Client: The target is a Streptomyces colicin D immunity protein domain-containing protein: MNPRESLLKLIDVFLSGQDRSMQIVSQIEAVTIDYFLDSDVYEILSESVSLYRPGEGLPYMDEEEMAESLEEARRALVDDTGGSE

The starting nanobody, numbered sequentially, is: AVQLQASGGGFVQPGGSLRLSCAASGFTNNRFPMGWFRQAPGKEREFVSYIRWYKGRTYYEDSVKGRFTISRDNSKNTVYLQMNSLRAEDTATYYCAAEPIMGEDGSREEYWGQGTQVTVSS

Backbone model:
């Protein structure tokens, strides 16, 4: 499975509500670091994945904020393939 | 070596202002959140404010909202905390913190600067 497809699949697991644990976000982080380090996807996600600890309050992010970041990353992954550059 | 250099603390009267600075050096990039925590004598360290690299979104602890403003100057790799309308309860040691993603070995690290003292007293 190519890294882009792997990342999209993991994001959709979170966004659908199937798994919103720190474990799925850790997998997303690993793929992002390994394959997307110099991309808009890394720029969008690097901070949010580092801050994601649902239920712990500030300064940590909850599920809703994490979902917002993942939706933005998903759009960037789709737009990058559709936008030619 | 990674360093966070905090400065700008001092002694000020109630209602006064101070501006704290935290200069970051030695990081491979600056694409991570930076912020401030504080610790008063006999209390646990508490969150004050932080600013994300991405789009510069800012967050504040409720008691400082409207009085403190965090900002970031990426050309200097520096984060600022403008503290206005200071009160006696703002007296604390203020710590700069950063939490970059360390992709090479997959570990996350928290980095802390040395504290800078803020004392608000008549």

Consultant: All structures and binding effects here are predicted by computation rather than measured.

Client: The first round edits the binder's arginine 52 to isoleucine and glutamate 99 to glutamine. What happens?

Consultant: Predicted binding is about the same, so the starting design remains the reference, the best so far and the base for new edits. Arg52 forms a salt bridge with target Glu47, which Ile52 only grazes, suggesting the bridge is dispensable here. Position 99 makes little contact either way.

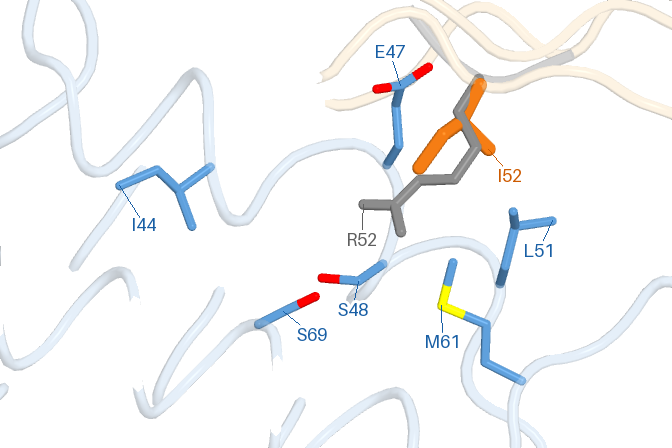
Arginine 52 to isoleucine, old side chain gray and new orange, with target residues including Glu47, Leu51 and Met61 in blue. Only one of the repeated predictions is pictured each time, with dashes for its possible hydrogen bonds; some don't hold up in repeat predictions, and the text doesn't count them.

Client: And arginine 52 to leucine with glutamate 99 to isoleucine?

Consultant: Again, predicted affinity hardly moves. Leu52 rests against target Glu47 without pairing charges, Ile99 just brushes target Leu51, and binder Arg57 loses its bridge to target Glu65.

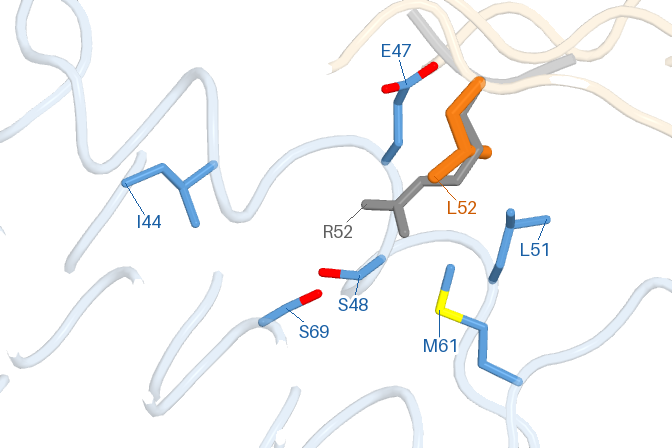
Arginine 52 to leucine, with target Glu47, Leu51 and Met61.

Client: What about isoleucine 51 to leucine and arginine 52 to tyrosine?

Consultant: It is predicted to bind similarly. Tyr52 gives up the salt bridge but takes over binder Tyr50's contact with target Leu51 and hydrogen bond to the target's Pro59 backbone, perhaps an even trade. Position 51 has no lasting contact.

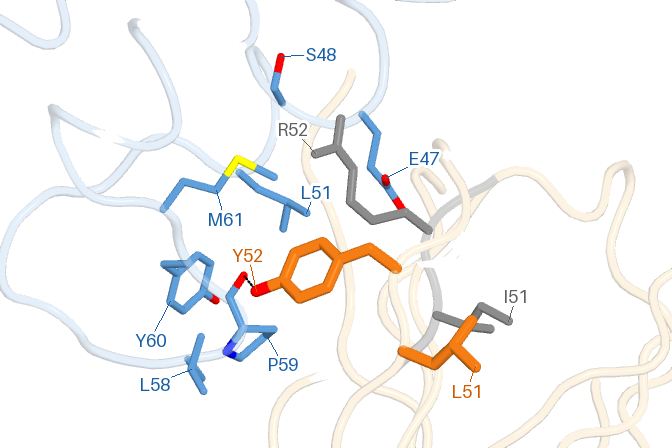
Arginine 52 to tyrosine and isoleucine 51 to leucine, with target Glu47 and Pro59.

Client: Next, asparagine 29 to arginine, proline 33 to glutamate, tryptophan 53 to leucine and arginine 108 to threonine?

Consultant: Expected binding stays level. The binder shifts, Glu33 sits near the like-charged target Glu47, and Thr108 drops the bridge to target Glu29. Leu53 keeps a backbone hydrogen bond, and Arg29 stays clear. New bonds from binder Arg52 to target Pro59 and Glu65 may compensate.

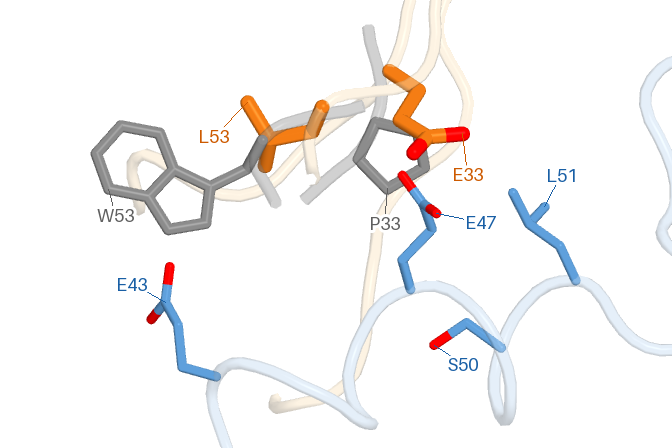
Proline 33 to glutamate and tryptophan 53 to leucine, with target Glu43 and Glu47.

Client: Arginine 52 to lysine, tyrosine 54 to lysine, glycine 103 to asparagine and arginine 108 to lysine?

Consultant: This variant is predicted to bind far more weakly. It cannot be placed reliably, so its contacts are unknown. Losing Tyr54's ring against target Glu43, Ile44 and Glu72 may contribute.

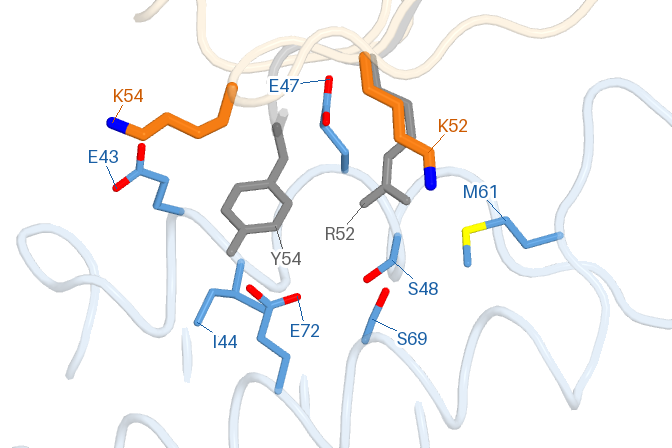
Tyrosine 54 to lysine and arginine 52 to lysine, overlaid on the reference pose, with target Glu47 and Glu72.

Client: How about tyrosine 54 to arginine and glutamate 110 to methionine?

Consultant: No real change in binding is predicted. In a shifted pose, Arg54 keeps contact with target Ile44 and bridges to Glu72, plausibly standing in for the ring. Met110 lies against target Pro59 and Tyr60.

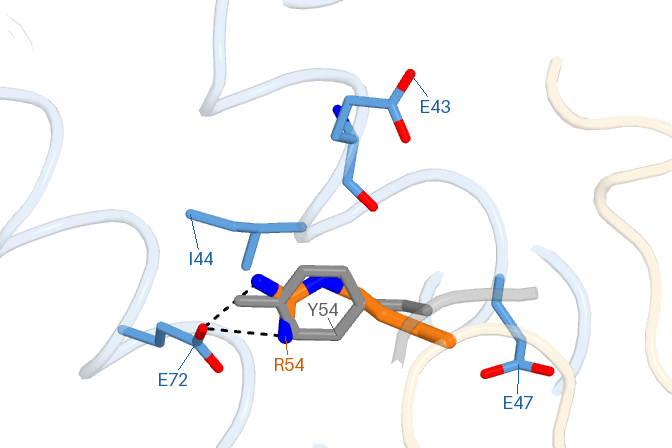
Tyrosine 54 to arginine, with target Ile44 and Glu72.

Client: And tyrosine 50 to phenylalanine with glutamate 110 to glutamine?

Consultant: That is predicted to bind more tightly and becomes the reference. Lacking the hydroxyl, Phe50 loses the hydrogen bond to target Pro59 but still presses against it. Gln110 hydrogen-bonds to target Tyr60, which glutamate only skimmed, and binder Pro100 gains a backbone bond to target Ser50. Either edit could be responsible.

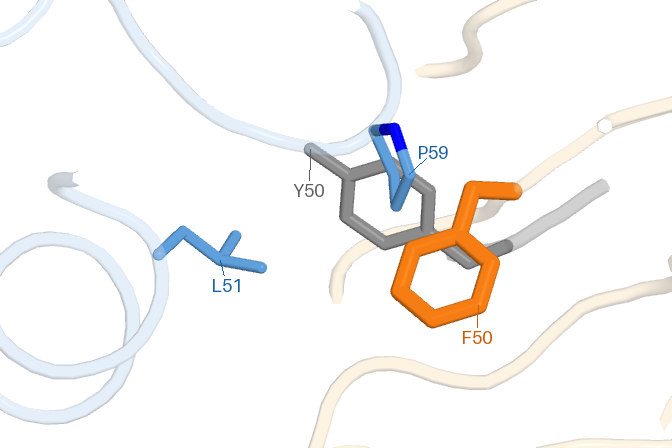
Tyrosine 50 to phenylalanine, with target Leu51 and Pro59.

Client: Then phenylalanine 50 to tyrosine, tyrosine 54 to arginine, lysine 55 to glycine and glutamine 110 to methionine?

Consultant: The prediction is that it binds more weakly. Arg54 bridges to target Glu72, but Lys55's bridge there disappears, as does the hydrogen bond to target Tyr60. Extra packing from Tyr50 and Met110 apparently cannot compensate.

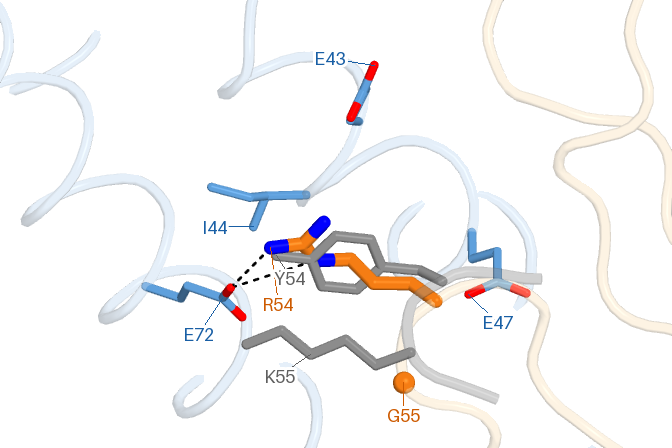
Tyrosine 54 to arginine and lysine 55 to glycine, with target Ile44 and Glu72.

Client: Proline 33 to leucine and arginine 108 to isoleucine?

Consultant: It is also predicted to bind more weakly. Ile108 cannot pair with target Glu29, Leu33 makes only glancing contact, and binder Phe37 and Phe47 leave target Pro59. Since losing that bridge was tolerated earlier, the lost packing may matter more.

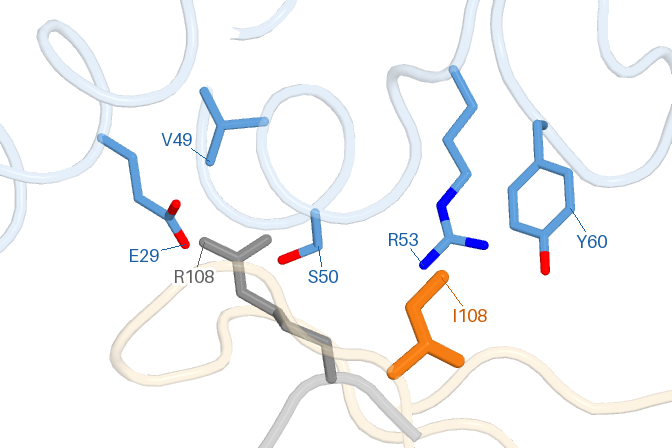
Arginine 108 to isoleucine, with target Glu29 and Tyr60.

Client: What of glutamate 99 to glutamine, isoleucine 101 to valine, methionine 102 to proline and glutamate 104 to glutamine?

Consultant: Predicted to bind more tightly, this becomes the reference. Within CDR3, the third binding loop, Gln99 and Val101 keep their packing, Gln99 loses a bridge to target Arg53, Pro102 touches less than methionine did, and Gln104 stays clear. Those contacts don't explain the gain. Proline may stiffen the loop, and shedding negative charge may suit this acidic surface.

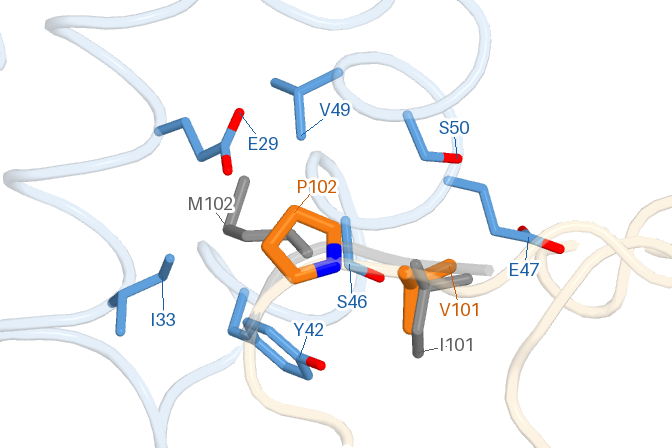
Methionine 102 to proline and isoleucine 101 to valine, with target Ile33, Tyr42 and Ser46.

Client: Phenylalanine 50 to tyrosine, tyrosine 54 to arginine, arginine 57 to serine and arginine 108 to glutamine?

Consultant: This one is expected to bind more weakly. Tyr50 stays on target Pro59 and Arg54 pairs with target Glu72, but Ser57 and Gln108 forfeit bridges to target Glu65, Glu68 and Glu29, a likely cost.

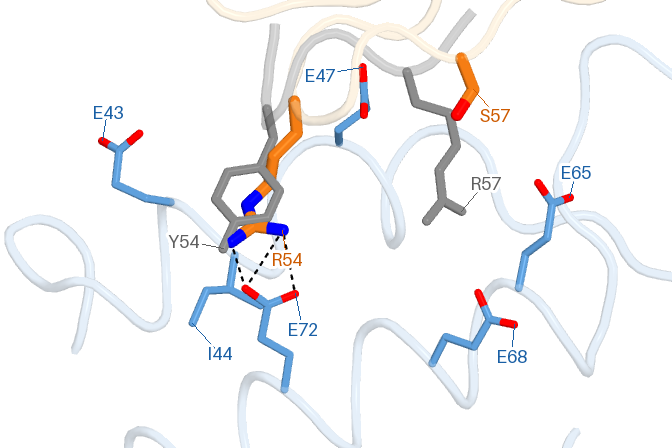
Tyrosine 54 to arginine and arginine 57 to serine, with target Glu65, Glu68 and Glu72.

Client: And arginine 52 to tyrosine with glycine 103 to tyrosine?

Consultant: It is predicted to bind far more weakly. Gly103 lay beside target Ile33, Leu37 and Tyr42, whereas Tyr103 finds no stable partner. Binder Phe37 and Phe47 leave target Pro59, and binder Arg31 loses its bridge to target Glu43. Tyr52 was tolerated in an earlier design, so suspicion falls on the bulky ring at 103.

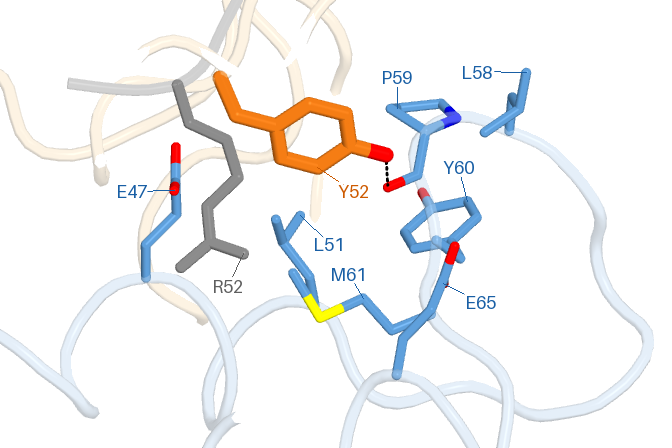
Arginine 52 to tyrosine, with target Glu47, Pro59 and Met61.

Client: Proline 33 to leucine, phenylalanine 50 to methionine, arginine 57 to leucine and glutamine 110 to proline?

Consultant: Together they give a design predicted to bind more weakly. Leu33 and Met50 preserve their packing, but Pro110 loses touch and Leu57 abandons target Glu65 and Glu68. That again suggests position 57 needs its charge.

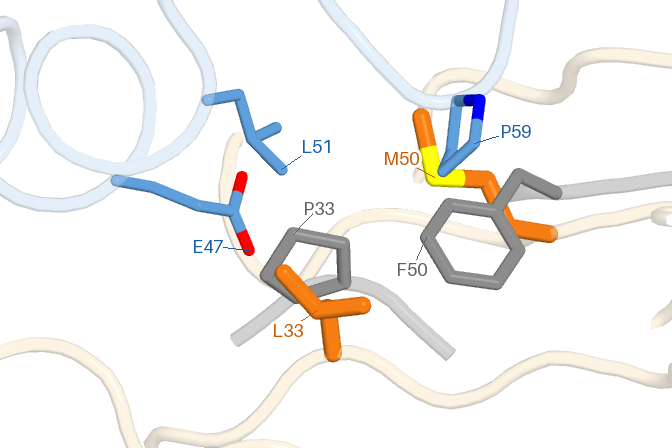
Proline 33 to leucine and phenylalanine 50 to methionine, with target Leu51 and Pro59.

Client: How does arginine 31 to aspartate fare with tyrosine 54 to leucine?

Consultant: The variant is predicted to bind far more weakly, with no trustworthy placement. Asp31 might repel target Glu43, formerly Arg31's partner, and Leu54 cannot supply tyrosine's hydrogen bond to target Glu72.

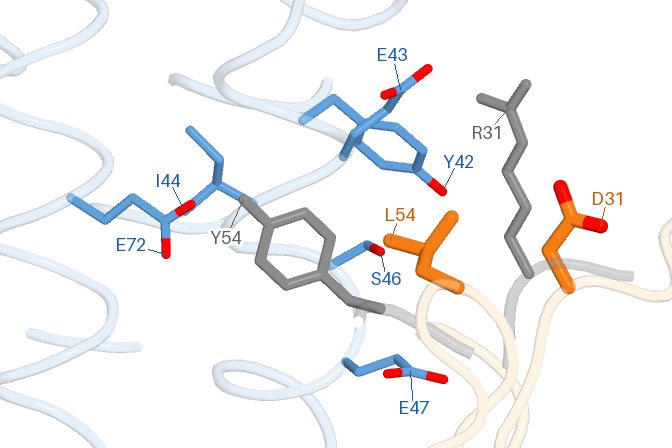
Tyrosine 54 to leucine and arginine 31 to aspartate, with target Glu43 and Glu72.

Client: Glutamine 99 to phenylalanine and glycine 106 to glutamate?

Consultant: This round gives a new reference, predicted to bind more tightly. Phe99 trades target Leu51 for Pro59, while binder Phe50 picks up Leu51. Glu106 makes no lasting contact, so an aromatic ring against proline is the likelier explanation, though neither edit is tested alone.

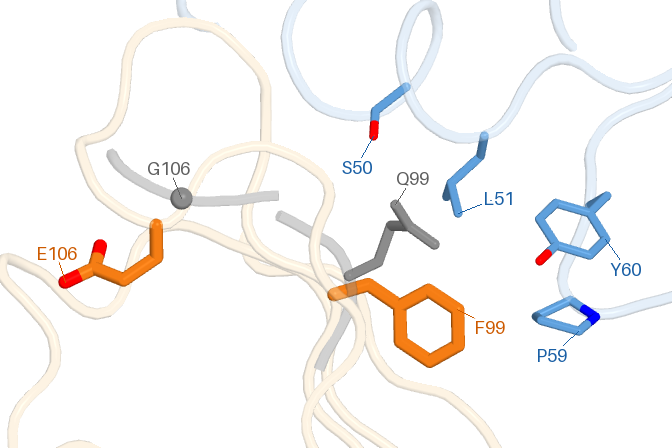
Glutamine 99 to phenylalanine and glycine 106 to glutamate, with target Leu51 and Pro59.

Client: Phenylalanine 50 to tyrosine, tryptophan 53 to tyrosine, phenylalanine 99 to glycine and arginine 108 to glutamine?

Consultant: That combination is predicted to bind more weakly. Tyr53 adds a hydrogen bond to target Glu43, but Tyr50, Gly99 and Gln108 let go of target Leu51, Pro59 and Glu29 respectively, which probably outweighs it.

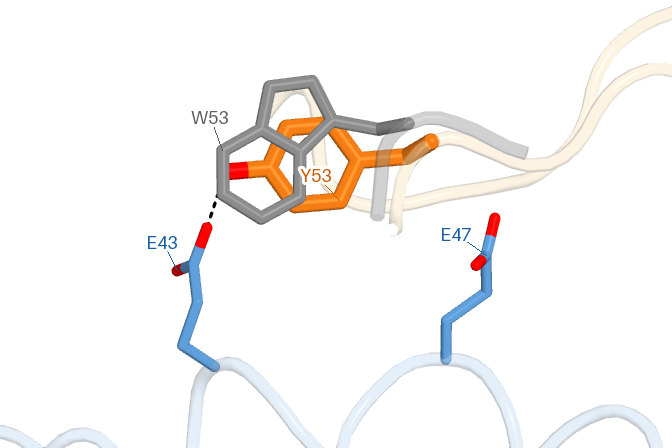
Tryptophan 53 to tyrosine, with target Glu43 and Glu47.

Client: And arginine 52 to lysine, proline 102 to asparagine, glycine 103 to isoleucine and arginine 108 to lysine?

Consultant: Predicted binding is essentially unchanged, so the reference stands. Lys108 keeps the bridge to target Glu29, while Lys52 swaps its bridge for a hydrogen bond to target Ser48. Asn102 loses proline's contacts, perhaps offset by Ile103 settling against target Leu37.

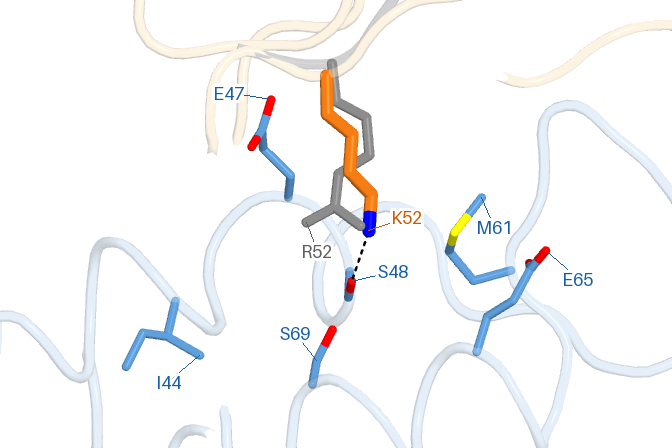
Arginine 52 to lysine, with target Glu47 and Ser48.

Client: Which design is best overall?

Consultant: The one carrying Phe50, Phe99, Val101, Pro102, Gln104, Glu106 and Gln110. It has a confidently modelled interface and is predicted to bind far more tightly than the start: AVQLQASGGGFVQPGGSLRLSCAASGFTNNRFPMGWFRQAPGKEREFVSFIRWYKGRTYYEDSVKGRFTISRDNSKNTVYLQMNSLRAEDTATYYCAAFPVPGQDESREQYWGQGTQVTVSS

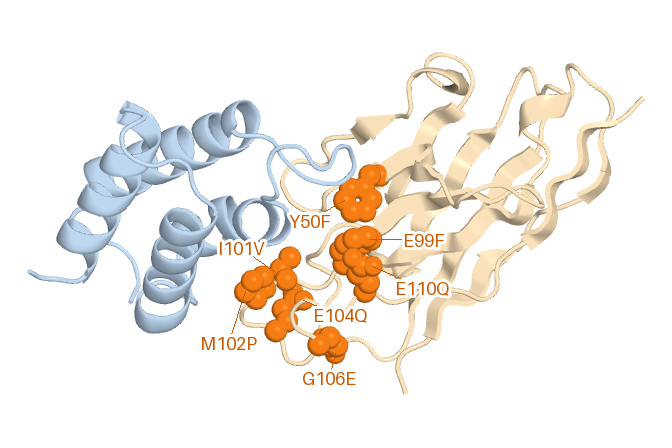
The final complex, target pale blue and binder pale orange, with changed side chains as orange spheres.

Client: So what does this target want from a binder?

Consultant: The predictions favor positive side chains facing its glutamates: binder Arg31 at Glu43, Lys55 at Glu72, Arg57 at Glu65 and Glu68, and arginine or lysine at 108 for Glu29. They also favor binder phenylalanines at 37, 47, 50 and 99 around target Pro59, Tyr54 across target Ile44 and Glu72, and Gln110 bonding to target Tyr60. Compact Val101 and Pro102 fit the target's helices, while binder position 52 accepts varied side chains.

Because edits come in groups, the cautions are inferences: avoid aspartate at 31, lysine or leucine at 54, an uncharged residue at 57, tyrosine at 103, and anything that pulls the binder's aromatic rings off target Pro59.